Side-chain swaps in a nanobody against a DUF1659 protein

The target is a DUF1659 domain-containing protein from Bacillales.

Target sequence: MNPFVFQSATMTVFYQAGVDEHGEPVVKGTTYRNLVNTVTGAQIQTVAQALVGLTDFAYIESVKTQKDLIGV

Starting nanobody, numbered sequentially along the chain: EVQLVESGGGLVQPGGSLRLSCAASGRTFSNYLMGWFRQAPGQEREFVALISRSGSYTDYSDSAKGRFTISRDNAKNTVYLQMNSLKPEDTGVYFCAAKDIPRERYDYWGQGTQVTVSS

The predicted pose of the binder on its target:
Amino acid sequence: MNPFVFQSATMTVFYQAGVDEHGEPVVKGTTYRNLVNTVTGAQIQTVAQALVGLTDFAYIESVKTQKDLIGV
Amino acid sequence: EVQLVESGGGLVQPGGSLRLSCAASGRTFSNYLMGWFRQAPGQEREFVALISRSGSYTDYSDSAKGRFTISRDNAKNTVYLQMNSLKPEDTGVYFCAAKDIPRERYDYWGQGTQVTVSS
Repeated sequence: MNPFVFQSATMTVFYQAGVDEHGEPVVKGTTYRNLVNTVTGAQIQTVAQALVGLTDFAYIESVKTQKDLIGV
Repeated sequence: EVQLVESGGGLVQPGGSLRLSCAASGRTFSNYLMGWFRQAPGQEREFVALISRSGSYTDYSDSAKGRFTISRDNAKNTVYLQMNSLKPEDTGVYFCAAKDIPRERYDYWGQGTQVTVSS
């Protein structure tokens, strides 16, 4: 009886922000905090693409990170 | 950690094709953004192609665009580089590399496979 208890979630949005002096694509990530427990992958992707869409950068992908407390 | 082994290199005539494979062993291949690089004698290593973790995003160097295709099969822990319309300037050692996104660098490299384009 040791359930996972939601504690917090973030999303990190990855994008291509140009090319370095060696021709390698520059991959950067921006992390957004305080996601609610009920957020969906579709919601994350829609918001992340919209955020990157305000820039000249190319959207790559998003990652959700969740922390859970182990209950007793 | 992940260990990478390239294969599929060889001698090919100009205009020919090769398909490189990179077999990954170890854990969690799907957590890595994968790249192909190449190095000719006396030159710096240069970027060739990149594929995102899910495979949904790819990018190529200007010299590779339209001729090379990167792909991955996460079930087989393998990344591929299909090289078409090969030219003598494509000659070099091709390396597979895995990028640990949190560190924003390629931490794991294979030993390389030789590609020689010559008549």

Every structure and outcome here is a computed prediction, untested by experiment.

1. Q: What does L33P/S52G/S54A/D59L do to the starting nanobody, our first parent? Its CDR2 residue Asp59 hydrogen-bonds to target Gln16 and rests on target Pro25. Leu33 in CDR1 grazes the target's Val27, Ser52 its Ile60 and Glu61, and Ser54 its Glu61. A: The swaps are predicted to diminish binding sharply, and the parent stays. No reliable pose emerges. Losing the hydrogen bond or disturbing the loops with proline and glycine could be responsible.

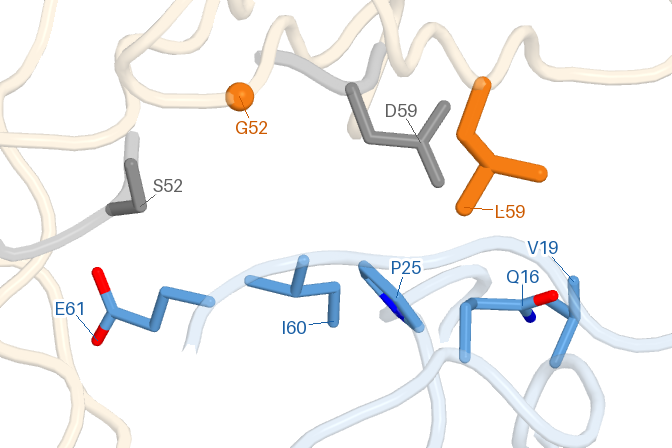
D59L and S52G near target Gln16, Pro25, Ile60 and Glu61, with old side chains gray, new ones orange and target residues blue. Each close-up shows one of several predicted models, with close polar atoms joined by dashes; the description keeps to bonds found in a majority of the models.

2. Q: How does L50D/R53W/I101M/E104Y fare? In CDR2, Leu50 lies against target Pro25, while Arg53 touches target Phe14 and holds target Glu61 by a salt bridge and a backbone hydrogen bond. In CDR3, Ile101 meets Phe14, and Glu104 brushes the target's Val27 and Gly29. A: Predicted binding is greatly diminished, so the parent is kept. The variant's position is uncertain. Tryptophan cannot form the salt bridge and aspartate is a poor partner for proline's nonpolar ring, though neither swap is isolated.

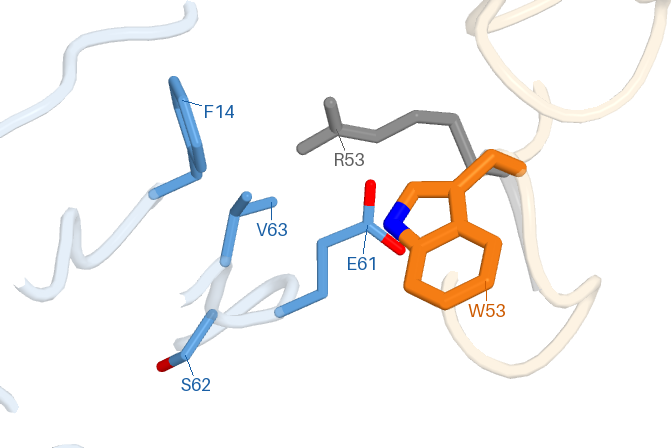
R53W near target Phe14 and Glu61, with the variant laid onto the parent's pose.

3. Q: What about D100G, at a CDR3 aspartate that makes no lasting contact with the target? A: This swap is predicted to boost binding and gives a new parent. Gly100 makes no lasting contact either, but the nanobody's Tyr57 gains target Ala58 while its Asp59 leaves target Pro25. The effect seems indirect: glycine may let the loop relax, or shedding a negative charge may suit a site containing the target's Glu24 and Glu61.

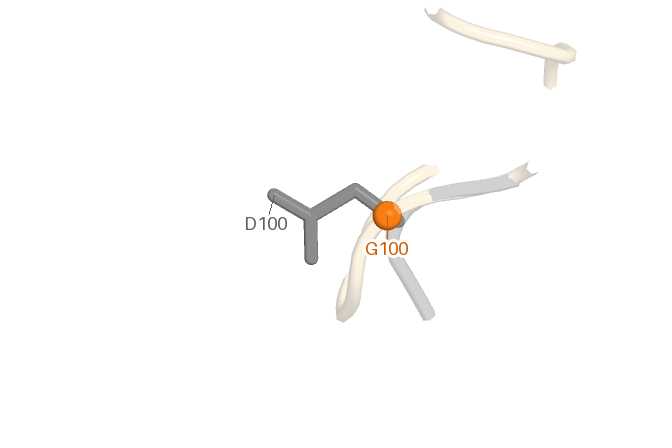
D100G, with no target residue close enough to draw.

4. Q: What follows from R53K/Y106F? The nanobody's Arg53 touches target Phe14 and pairs with target Glu61, and its Tyr106 in CDR3 lies against target Glu24. A: The pair is predicted to diminish binding and is dropped. Phe106 still meets Glu24. Lys53 keeps its contact and backbone hydrogen bond with Glu61, but loses the salt bridge and Phe14. Those losses are a plausible cause in this pose, although the missing tyrosine hydroxyl could also matter.

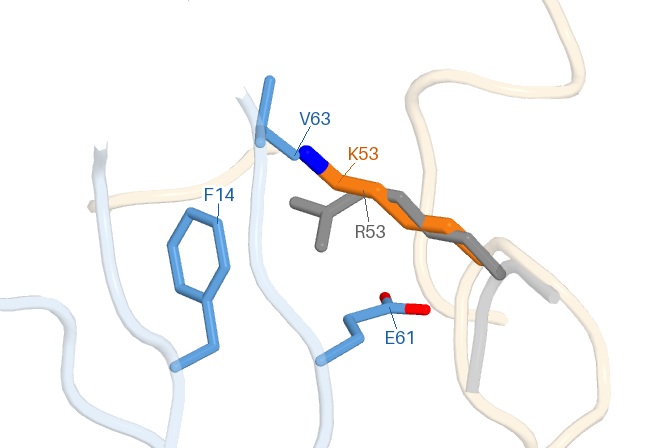
R53K beside target Phe14, Glu61 and Val63.

5. Q: How does Y57W/R103D compare? Tyr57 in CDR2 hydrogen-bonds to the target's Gln16 and sits against its Ala58 and Ile60. Arg103 in CDR3 has no consistent partner. A: A boost in binding is predicted, and both swaps carry forward. Trp57 spreads across the target's Gln16, Pro25 and Ile60, while Asp103 stays free. The nanobody's Asp59 regains Pro25 but gives up its bond to Gln16. The broader ring probably covers this patch better, though it cannot take sole credit.

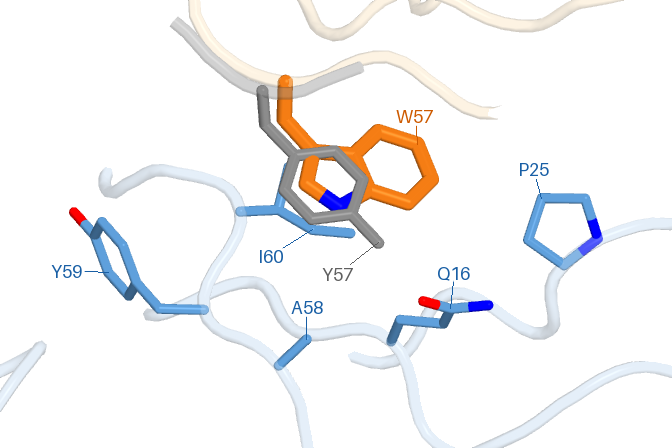
Y57W among target Gln16, Pro25, Ala58 and Ile60.

6. Q: What happens with I101L, where the nanobody's Ile101 leans on target Phe14? A: Predicted binding is essentially unchanged, and the parent remains. Leu101, equal in size but branched differently, does not hold on to Phe14, which suggests that this contact contributes little here.

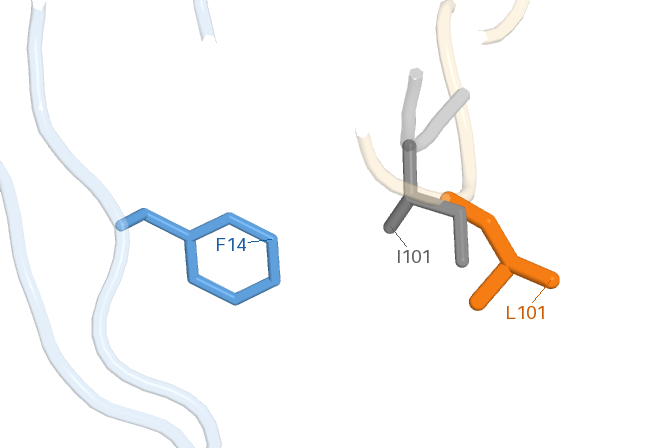
I101L next to target Phe14.

7. Q: What is the effect of S52G/S56Q/K99I/I101T? In CDR2, Ser52 and Ser56 skim the target's Ile60 and Glu61. In CDR3, Lys99 forms a salt bridge with target Glu24, and Ile101 touches target Phe14. A: This step is predicted to diminish binding severely and is discarded. The nanobody docks differently: Gly52 grazes target Asp56, Gln56 makes a backbone hydrogen bond to that same residue, Ile99 meets target Gln16, and Thr101 has no partner. Removing the salt bridge may have helped unseat the original pose.

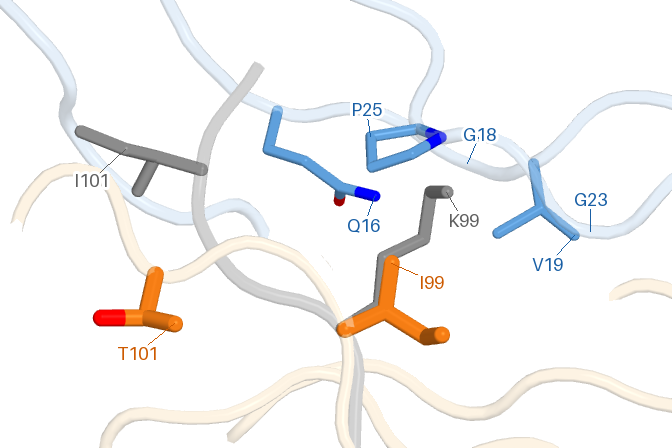
K99I and I101T near target Gln16, Val19 and Pro25, with the parent laid onto the new pose.

8. Q: Where does R53V/S54V/S56D/W57F lead? All lie in CDR2. Arg53 engages the target's Phe14 and Glu61, Ser54 hydrogen-bonds to Glu61, Ser56 brushes Ile60 and Glu61, and Trp57 covers Gln16, Pro25 and Ile60. A: Binding is predicted to diminish steeply, leaving the parent in place. No trustworthy pose is found. Valines cannot offer Glu61 a charge or a hydroxyl, and phenylalanine covers less surface than tryptophan, so several losses probably add up.

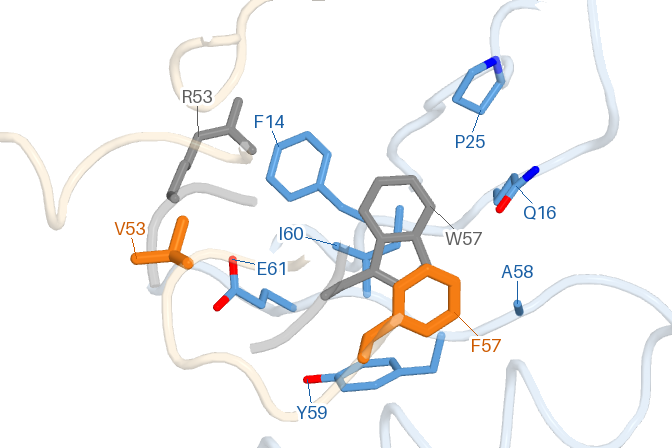
W57F and R53V near target Phe14, Gln16, Pro25, Ile60 and Glu61.

9. Q: What does R53Y do alone, given that the nanobody's Arg53 touches target Phe14 and forms a salt bridge with target Glu61? A: Tyrosine is predicted to diminish binding, so arginine stays. Tyr53 keeps both partners and the backbone hydrogen bond, but has no salt bridge. Elsewhere, the nanobody's Ser52 gains a hydrogen bond to Glu61, and its Trp57 replaces Leu33 against target Val27. Positive charge appears to be what is missed.

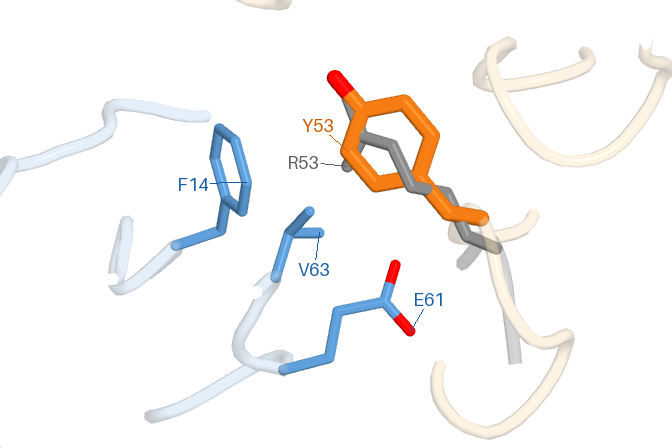
R53Y beside target Phe14, Glu61 and Val63.

10. Q: How does the nanobody respond to L33F/S52Q/S54A/W57L? Its Leu33 rests on target Val27, Ser52 skims target Ile60 and Glu61, and Ser54 hydrogen-bonds to Glu61. Trp57 spans the target's Gln16, Pro25 and Ile60. A: Greatly diminished binding is predicted, and the parent stands. The complex has no dependable arrangement. Larger residues at 33 and 52 may crowd the interface, while the other swaps remove a hydroxyl and a broad ring.

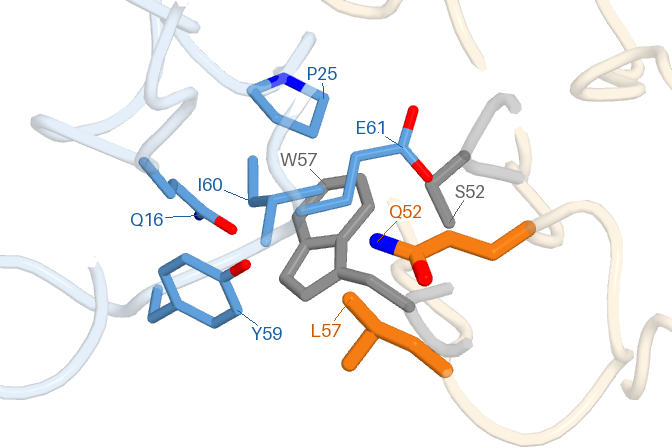
W57L and S52Q near target Gln16, Pro25, Ile60 and Glu61.

11. Q: What comes of L33N/L50P/S56H/D59Y? The nanobody's Leu33 touches target Val27, its Leu50 and Asp59 both meet target Pro25, and its Ser56 grazes target Ile60 and Glu61. A: Together these are predicted to diminish binding heavily, and none is kept. With no settled pose, the cause is open. Proline at 50 may distort the strand leading into CDR2, and asparagine makes position 33 less hydrophobic.

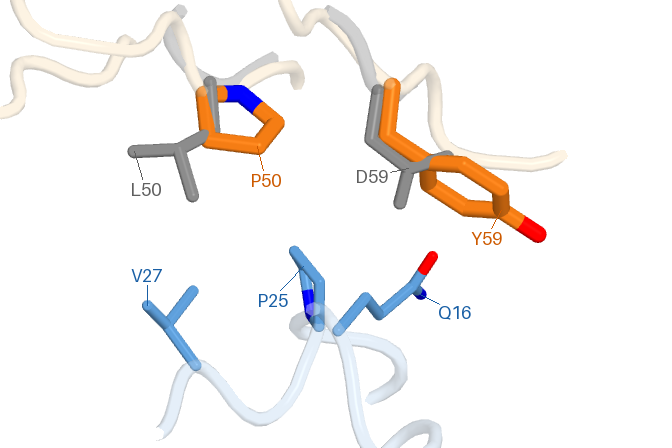
D59Y and L50P near target Gln16, Pro25 and Val27, with the variant laid onto the parent's pose.

12. Q: What changes with D59H, where the nanobody's Asp59 sits against target Pro25? A: Histidine is predicted to boost binding, making this the parent. His59 touches the same proline, so the contacts alone do not explain the gain. A mostly neutral ring may suit that nonpolar surface better than a carboxylate.

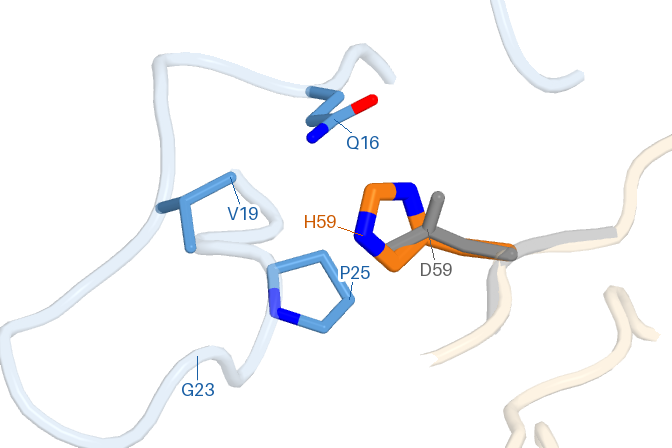
D59H near target Gln16, Val19, Gly23 and Pro25.

13. Q: How does I101L behave in this parent, whose Ile101 no longer keeps contact with the target? A: The prediction shows no real change in binding, and isoleucine stays. Leu101 is also out of touch, so the swap probably has little to act on.

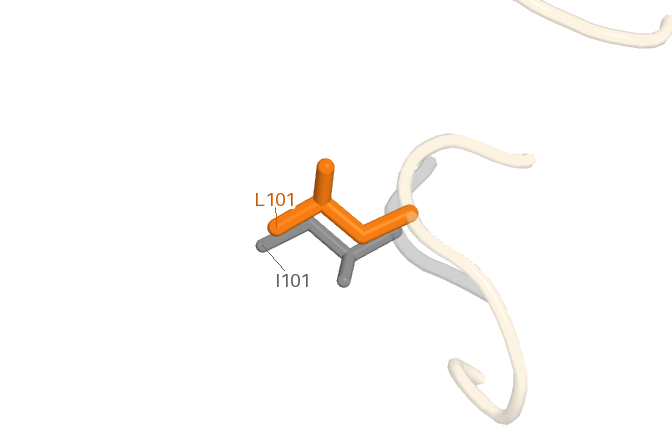
I101L, with no target residue within drawing range.

14. Q: What results from S54D/E104Q? The nanobody's Ser54 makes backbone and side-chain hydrogen bonds to target Glu61, and its Glu104 has no regular partner. A: Binding is predicted to diminish, and the parent is retained. Asp54 loses those bonds and puts its negative charge close to Glu61. Gln104 gains a hydrogen bond to the backbone of target Pro25, while the nanobody's Leu33 leaves target Val27. Repulsion in this pose likely outweighs the new bond.

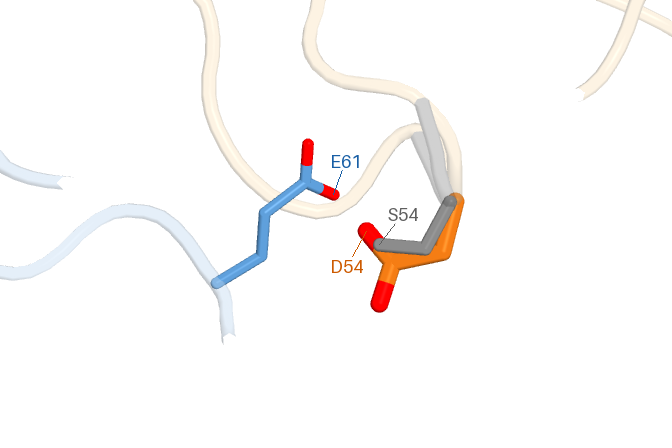
S54D beside target Glu61.

15. Q: What does R53K/S54D/T58I/I101L bring? The nanobody's Arg53 touches target Phe14 and pairs with target Glu61, to which Ser54 also hydrogen-bonds. Thr58 in CDR2 and Ile101 lack stable contacts. A: The combination is predicted to boost binding and becomes the parent. The pose shifts: Lys53 forms a salt bridge with Glu61, Asp54 and Ile58 stay clear of the target, and Leu101 reaches Phe14. The nanobody's Trp57 and His59 gain hydrogen bonds to target Gln16, and framework Phe47 gains target Gly23. Its Leu33 leaves target Val27, Leu50 leaves target Pro25, and Tyr106 loses a hydrogen bond to target Glu24. The shift may explain why swaps from steps 4 and 14 now fit, since the salt bridge survives and the repulsion is avoided. No single swap can be credited.

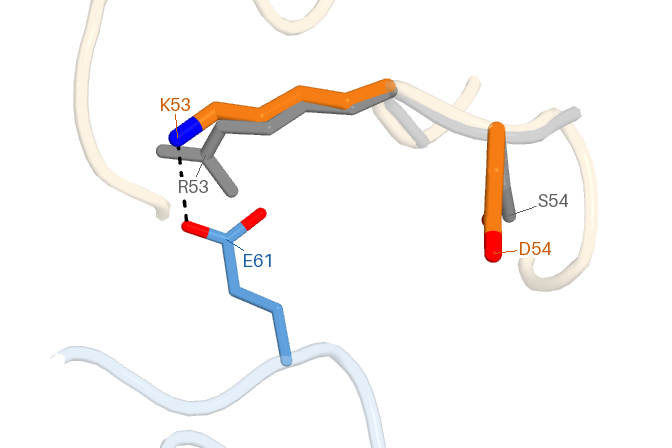
R53K and S54D near target Glu61, with the previous parent laid onto the new pose.

16. Q: What is the outcome of L33F/S52L/K53L/D103T? The nanobody's Leu33 now grazes target Ile60 and Glu61, and its Ser52 brushes Ile60. Lys53 forms the salt bridge with Glu61, and Asp103 rests on the target's Phe14 and Val27. A: These swaps are predicted to diminish binding drastically, so the parent holds. The variant cannot be placed with confidence. Leucine at 53 removes the charge pair, and added bulk at 33 and 52 may compound the loss.

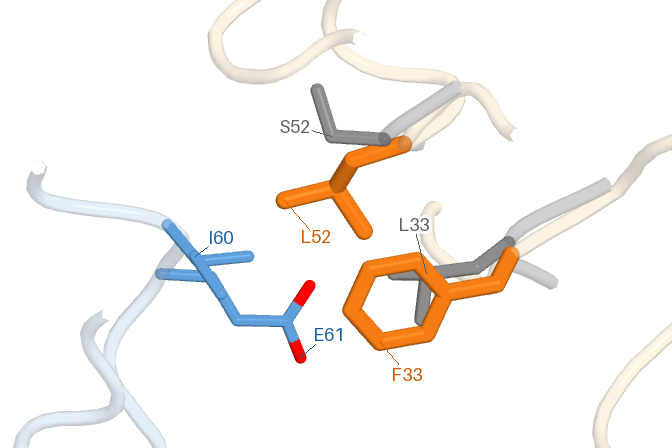
L33F and S52L near target Ile60 and Glu61, with the variant laid onto the parent's pose.

The best design comes from step 15 and carries R53K/S54D/Y57W/T58I/D59H/D100G/I101L/R103D. Its interface is modelled with confidence, and its predicted binding is far above that of the start.

Final sequence: EVQLVESGGGLVQPGGSLRLSCAASGRTFSNYLMGWFRQAPGQEREFVALISKDGSWIHYSDSAKGRFTISRDNAKNTVYLQMNSLKPEDTGVYFCAAKGLPDERYDYWGQGTQVTVSS

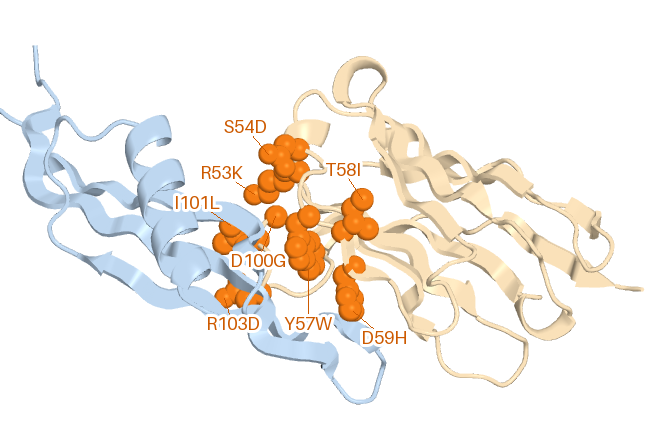
The final complex, with the target pale blue, the nanobody pale orange and side chains that differ from the start as orange spheres.

Against this target, the predictions favor a positive side chain at nanobody position 53, placed to pair with target Glu61; arginine or lysine serves, depending on the pose. They favor tryptophan at 57, covering the target's Gln16, Pro25 and Ile60, and histidine at 59, which ends up against its Val19, Glu24 and Pro25. Both rings hydrogen-bond to Gln16, and His59 also bonds to the backbone of target Gly23.

Glycine is favored at nanobody position 100. Beside it, Leu101, Pro102 and Asp103 gather on target Phe14, with the proline also reaching the target's Val27, Ile60 and Glu61. The aromatic framework residues Phe37 and Phe47 lie against target Glu24, though neither was varied.

The predictions argue against an uncharged residue at 53 and against an acid held close to target Glu61. Smaller side chains at 57, replacing Lys99, and swaps at 33, 50, 52 or 56 also look risky, but these were tried only in groups, so their separate costs remain unknown.